# Nanobody mutants against the phage gp6-like head-tail connector protein

Target, a phage gp6-like head-tail connector protein from Bacillota: MPGMTLLDKVKLHLRIDGSGDDVLLASLVSAAKQYLLNAGVREPNVEEEGNGKLSLYELAVSLYVGMIYDGDEKSKLDRAMTAIILQLKDYSGGDESA

Starting nanobody, numbered sequentially along the chain: QVQLQESGGGLVQAGGSLRLSCAASGTISSFILMGWYRQAPGKERELVASIISAGDTNYADSVKGRFTISRDNAKNTVYLQMNSLKPEDTAVYYCAVHEGGRRLRDDGFAYWGQGTQVTVSS

The predicted pose of the binder on its target:
């Protein structure tokens, strides 16, 4: 199903209009992906869209980017992010790293 | 506390090349990203290139394929190689570093250089 890019979804989540910060936000999305990968969560394939894993991953990316871009309170973000990461690991069950 | 010093600006003819350097004094080992901004007279500052701590880079569409950001960790220095320069690239170029705790939405980079002028004549 065609849809918005990850960057577009992050911008929607953070209520960012226009494209003036697109380079900055793309860099923060890259940092978010690296953060999640280091925590054991890889970016889902497009085929994983239908089971909710992709949507949850996109939320995780948006929360990480928002922490840095908007300066959100770290303690609140840490608890939400921890819960999301644990749930994302459950989707994989036996993650088949490439 | 970190101080940033840009160098390498100057006057160049269209089609030419320049390499900007941004030397940091002090420790920036905990940065999330570093970037090069530019600001032409009467225009808003725009981020043209960025590099995150893991090494990934991003570019504004207006400079893709012409500009390359890189860094030398040993020298604590970030570079912007600018090729195929156009008059539209004329601006003051600033190096900026983000460490956590400040809002980027409000242009809240923790550290900024004083800028280096790049002028591209037609």
């Amino acid at each position: 199903m065609p849809g918005m890019t990850l960057l577009d979804k992050v911008k929607l989540h953070l209520r960012i209009d226009g494209s003036g910060d697109d380079v900055l936000l793309a860099s923060l999305v890259s940092a978010a992906k690296q953060y999640l990968l280091n925590a054991g969560v890889r970016e889902p394939n497009v085929e994983e869209e239908g089971n909710g894993k992709l949507s949850l991953y996109e939320l995780a990316v948006s929360l990480y980017v928002g922490m840095i871009y908007d300066g959100d309170e770290k303690s609140k973000l840490d608890r939400a992010m921890t819960a999301i990461i644990l749930q994302l690991k459950d989707y994989s069950g036996g993650d088949e790293s490439a | 506390q970190v101080q940033l010093q840009e160098s390498g600006g100057g006057l160049v003819q269209a089609g030419g090349s320049l390499r900007l350097s941004c030397a940091a004094s002090g420790t920036i080992s905990s940065f999330i990203l570093m970037g090069w901004y530019r600001q032409a007279p009467g225009k808003e500052r725009e981020l043209v290139a960025s590099i995150i701590s893991a090494g990934d880079t991003n570019y504004a569409d207006s400079v893709k394929g012409r500009f390359t950001i890189s860094r030398d960790n040993a020298k604590n220095t970030v570079y912007l190689q600018m090729n195929s320069l156009k008059p539209e690239d004329t601006a003051v170029y600033y190096c900026a570093v983000h460490e956590g705790g400040r809002r980027l939405r409000d242009d809240g980079f923790a550290y900024w250089g004083q800028g280096t002028q790049v002028t591209v004549s037609s």

All structures and binding effects here were computed, and only experiments could confirm them.

## CDR2 and CDR3 around target V23 and Y69

The first mutant was Y59->V/L104->P. Binder Y59 had grazed target V23, while L104 lay against target L24, L28 and Y69 and shared a backbone hydrogen bond with Y69. Predicted affinity fell, so the starting design remained the baseline. No reliable pose emerged. Proline lacks an amide hydrogen, which may have mattered, but neither replacement was isolated.

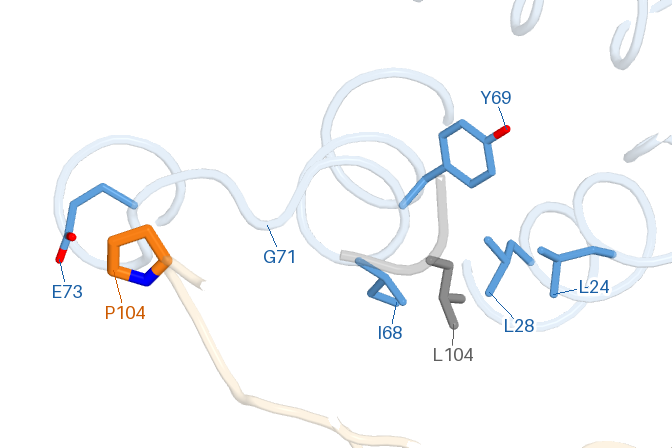
L104->P near target L24, L28 and Y69, with the old side chain gray, the new one orange and target residues blue. Each close-up shows one of several predicted models, with close polar atoms joined by dashes; the text goes by what most predictions agree on, which may be fewer bonds.

In H98->Y/R103->S, H98 had only brushed target I68, and R103 had formed a salt bridge and backbone hydrogen bond with target D70. I called this a predicted winner, and it became the baseline. Y98 rested on I68, while S103 stayed against D70 and hydrogen-bonded to the target Y69 backbone. These contacts apparently outweighed the lost salt bridge.

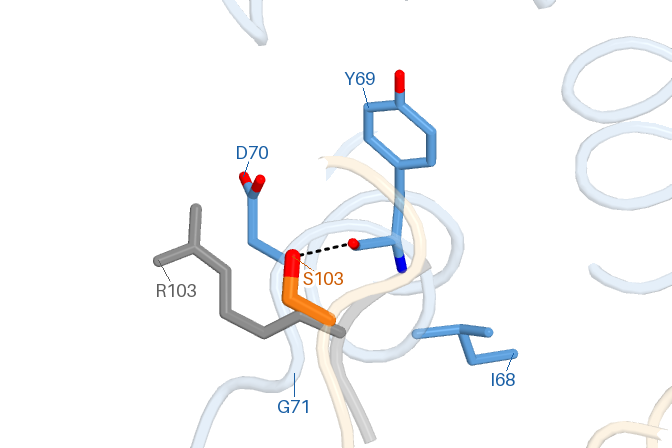
R103->S beside target Y69 and D70.

Y59->F/S103->D altered the light contact with target V23 and the serine bonded to target Y69. It was predicted to impair binding severely. The binder could not be placed confidently, and an aspartate beside target D70 may have been repelled.

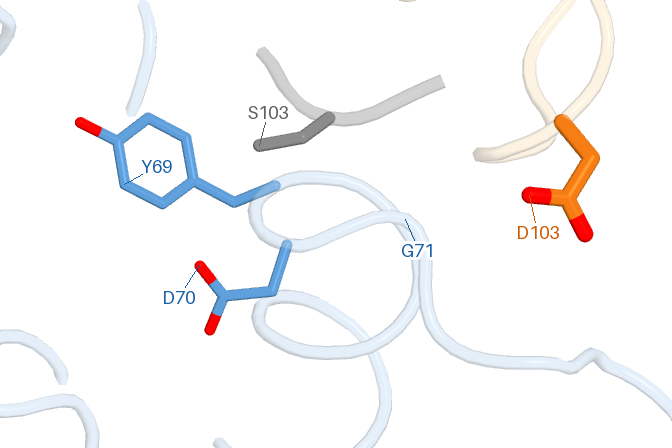
S103->D near target Y69, D70 and G71.

## The target's S27 helix and D72 loop

N58->V/G100->F replaced an asparagine that touched target A26 and hydrogen-bonded to S27, and a glycine with no steady contact. The mutant far outperformed the baseline in prediction and took its place. V58 covered target V23, A26 and S27, and F100 lay on target I68 and K74. Binder G101 gained a backbone hydrogen bond with target D72, while R105 lost its backbone bond to target Y69. Extra nonpolar burial at both sites was the likely benefit.

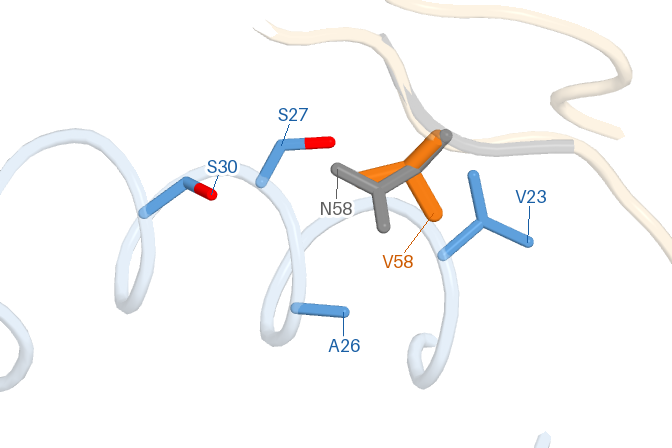
N58->V beside target V23, A26 and S27.

Next came G101->I/S103->I, at residues hydrogen-bonded to the target backbone at D72 and Y69. Computed affinity dropped sharply, with no dependable pose. Two branched side chains may have distorted the loop, and isoleucine could not replace serine's hydroxyl.

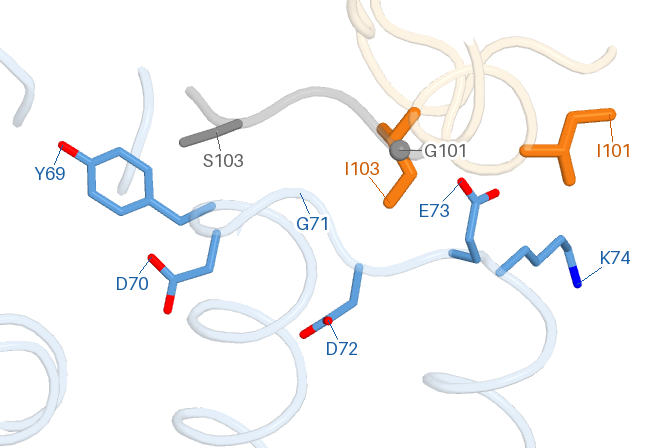
G101->I/S103->I near target Y69 to K74.

F100->G/S103->R restored two starting residues, in place of the ring on target I68 and K74 and the serine bonded to target Y69. I judged it a heavy loser for predicted binding. R103 regained its salt bridge with target D70, but G100 held nothing steadily and G101 lost its bond to target D72. The charge pair evidently could not compensate.

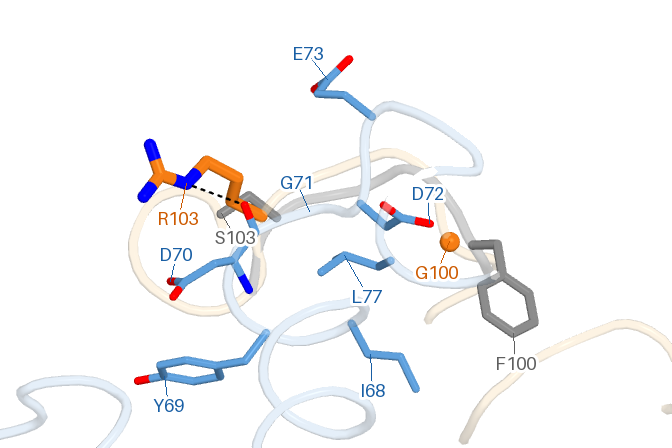
F100->G/S103->R near target I68, D70 and D72.

In L33->Y/Y59->F, CDR1 residue L33 had sat against target L24 and L28, with Y59 at the edge of target V23. Binding was expected to become much weaker. No trustworthy pose resulted, perhaps because tyrosine was too large for the space beside those leucines.

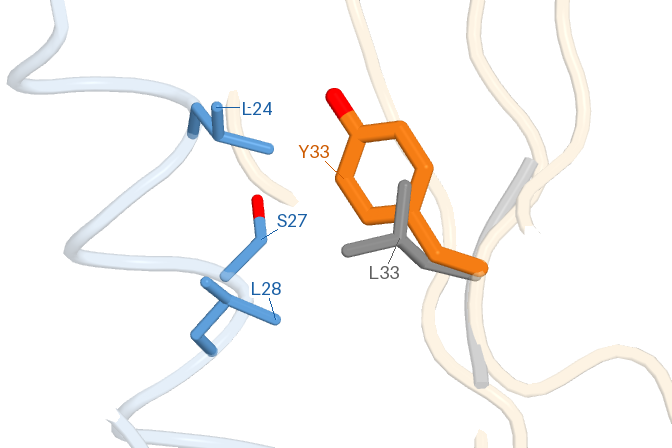
L33->Y near target L24, S27 and L28.

V58->N/F100->N put polar amides where valine had covered target V23, A26 and S27, and phenylalanine had covered I68 and K74. The mutant underperformed the baseline in the calculation. N58 recovered its hydrogen bond to target S27, and R105 its bond to target Y69, but N100 found no stable partner and G101 released target D72. Nonpolar coverage seemed worth more than the restored bonds.

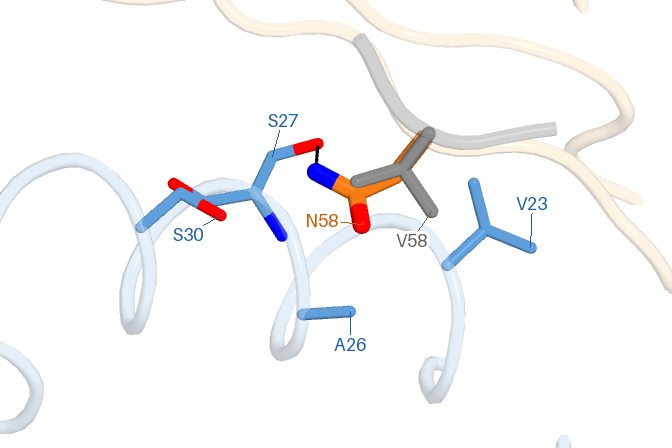
V58->N beside target V23, A26 and S27.

V58->W/S103->G changed the valine on the target's S27 helix and the serine bonded to target Y69. Predicted affinity was greatly lowered, and the pose was uncertain. Tryptophan may have crowded the helix, while glycine removed a hydroxyl and could have loosened CDR3.

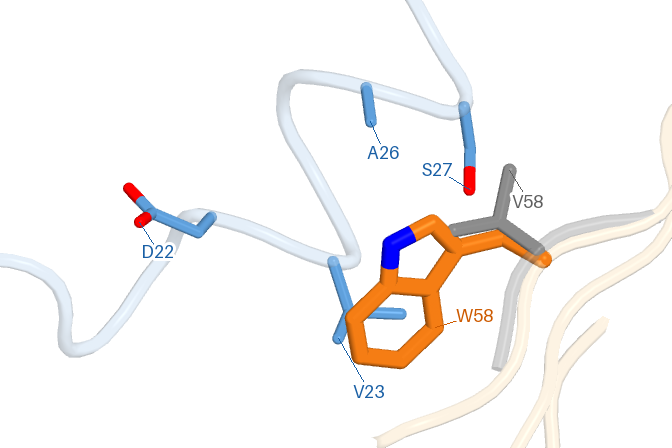
V58->W near target V23, A26 and S27.

## The surface around target L24 and I68

In Y59->F/L104->M/F109->L, Y59 had skimmed target V23, L104 had met target L24 and Y69, and F109 had touched L24. I rated it a major loser for modelled binding. F59 still skimmed V23, and M104 kept its backbone bond and also reached target L28 and I68. However, L109 had no steady contact and binder Y98 left I68. Methionine may have displaced Y98, though the contacts hardly explained so large a drop.

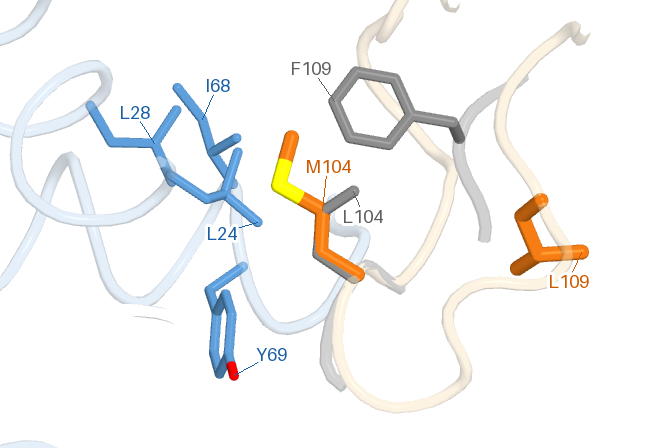
L104->M/F109->L near target L24, L28, I68 and Y69.

V58->N/R102->G/L104->F changed the valine on the S27 helix, an arginine grazing target I68 and G71, and the leucine on target L24 and Y69. It was predicted to impair binding. N58 bonded to S27 but left target V23, while G102 and F104 kept their predecessors' contacts. Binder R105 gained packing against target D70, but G101 lost target D72 and F109 lost L24. These losses plausibly added up.

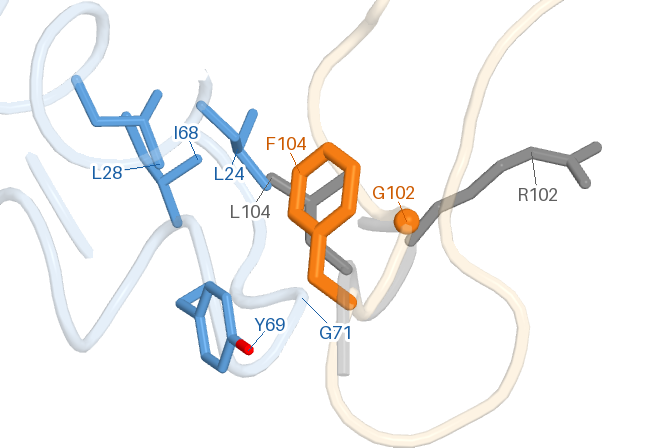
R102->G/L104->F near target L24, Y69 and G71.

In I32->L/S50->T/R102->I, I32 had rested on target I68, S50 had hydrogen-bonded to target S27, and R102 had been peripheral. The mutant outperformed the baseline in prediction and was carried forward. L32 stayed on I68, I102 remained peripheral, and T50 both bonded to and pressed against S27. Binder F100 also reached target L77, and R105 regained its backbone bond with target Y69. Threonine's extra methyl may have tightened the fit, but the credit could not be divided.

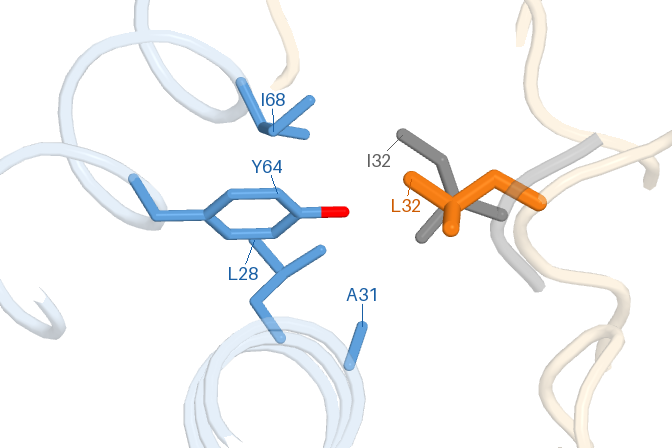
I32->L near target L28, A31 and I68.

## CDR3 along target I68 to L77, with its neighbors

F100->E/G101->R/S103->W replaced the ring on target I68, K74 and L77, and the residues bonded to target D72 and Y69. Expected affinity fell steeply. E100 and W103 only brushed the target, and R101 had no steady partner. Binder L33 picked up target S27, but L104 and R105 lost their backbone bonds to Y69, and R105 its salt bridge to target D70. Charge and bulk seemed to have unseated the loop.

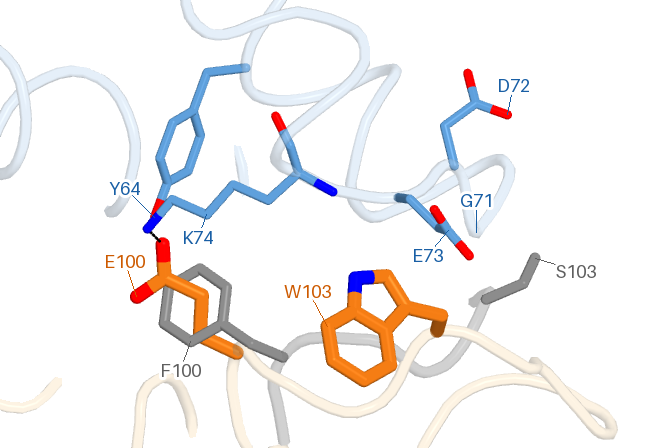
F100->E/S103->W near target Y64, D72 and K74.

T50->I/I102->D changed the threonine bonded to target S27 and the isoleucine skirting target I68 and G71. I counted it a large predicted loss. There was no convincing pose. Isoleucine could not hydrogen-bond to S27, and aspartate may have been unwelcome near the target's acidic loop.

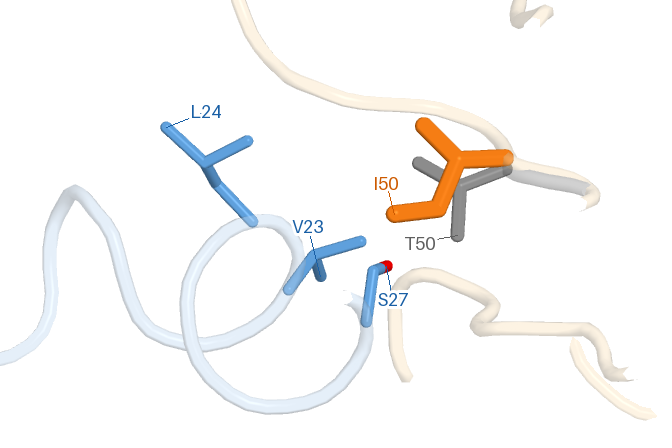
T50->I near target V23, L24 and S27.

In I102->T/L104->P/F109->L, I102 had made only glancing contacts, L104 had lain on target L24 and Y69 with a backbone bond to Y69, and F109 had touched L24. It was predicted to improve binding, and it became the baseline. T102 stayed peripheral, L109 only grazed L24, and P104 retained both packing partners, although P104 and R105 both lost their backbone bonds to Y69. The contacts did not explain the computed gain, but proline may have stiffened the loop usefully. L104->P and F109->L had each appeared in a losing mutant, so their partners or background probably mattered.

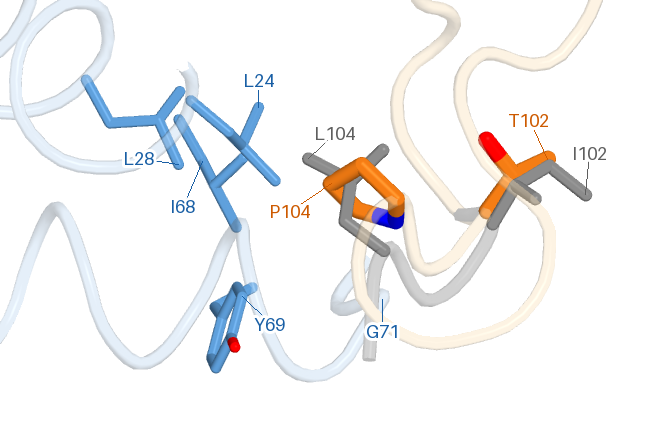
I102->T/L104->P near target L24, Y69 and G71.

L32->F/T50->M/P104->Y enlarged three residues: L32, by then on target A31, T50 on target S27, and P104 on target L24 and Y69. The mutant fell far short of the baseline in prediction and gave no reliable pose. Crowding and the loss of threonine's hydroxyl were plausible causes.

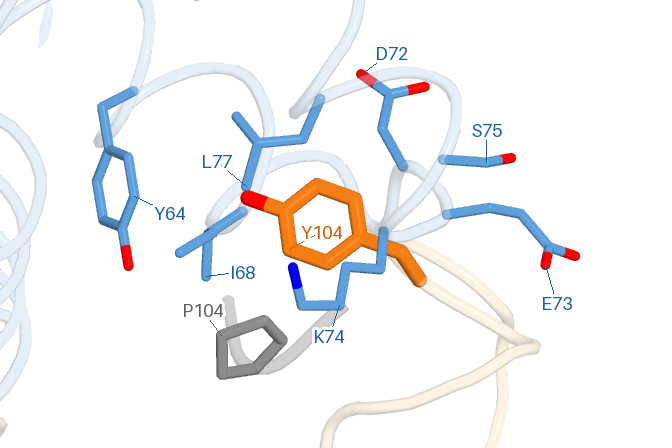
P104->Y near target Y64, I68 and K74.

G101->D/S103->R introduced charges at the residues bonded to target D72 and Y69. Modelled affinity was much lower. D101 merely brushed target K74, and R103 held no steady contact. Binder L32 shifted from target A31 to I68, Y98 moved from I68 to L24, and V58 left S27. Losing both hydrogen bonds may have let the whole binder slip.

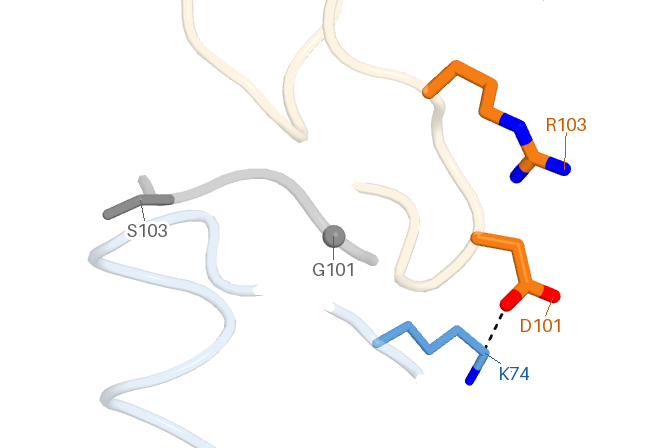
G101->D/S103->R near target K74.

In D56->Y/F100->Y/R105->Y, D56 had grazed target S30, F100 had covered target I68, K74 and L77, and R105 had lain on target Y69 while pairing with D70. I called it a severe loser for predicted binding. No pose was dependable. The removed salt bridge and a hydroxyl added at a largely nonpolar site were both suspects.

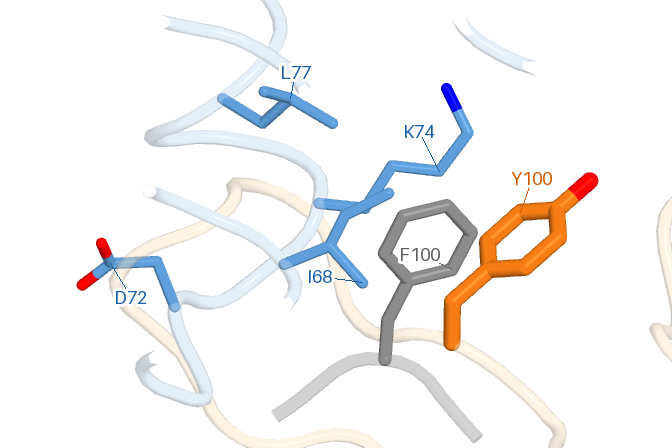
F100->Y near target I68, K74 and L77.

## What this target wants from a binder

The best design was the baseline set by I102->T/L104->P/F109->L. It had a confidently modelled interface and was predicted to bind far better than the start.

Final sequence: QVQLQESGGGLVQAGGSLRLSCAASGTISSFLLMGWYRQAPGKERELVATIISAGDTVYADSVKGRFTISRDNAKNTVYLQMNSLKPEDTAVYYCAVYEFGTSPRDDGLAYWGQGTQVTVSS

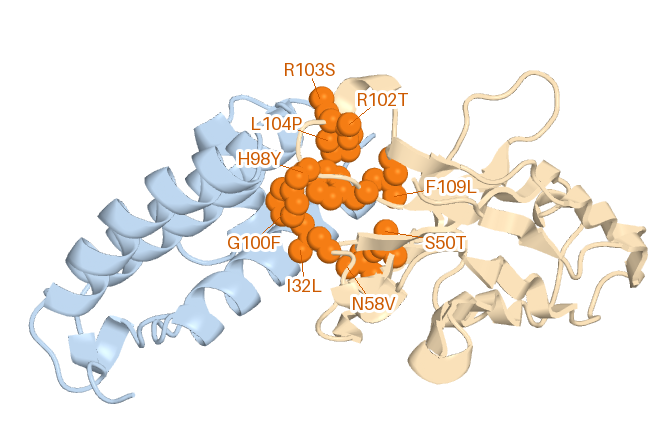
The final complex, with the target pale blue, the binder pale orange and side chains that differ from the start as orange spheres.

Along the target helix from V23 to Q34, the predictions favored modest, mostly nonpolar binder side chains: L32, L33, L47, I52, A54 and V58, with a small hydroxyl-bearing residue at 50 bonding to target S27.

In CDR3, they favored aromatic Y98 and F100 over target I68, with F100 extending to K74 and L77. Small G101 and S103 bonded to the target backbone at D72 and Y69. Leucine or, in the final background, proline at 104 covered target L24 and Y69, and R105 supplied the salt bridge to D70. Peripheral position 102 accepted varied side chains.

The predictions disfavored mutants with large residues at 32, 33, 50 or 58, polar residues or glycine at 100, bulk or charge at 101 and 103, or new acids near the target's D70–E73 loop. Every mutant that replaced Y59 also lost, despite its slight contact. Because replacements always came in groups, these preferences remained inferences from combinations.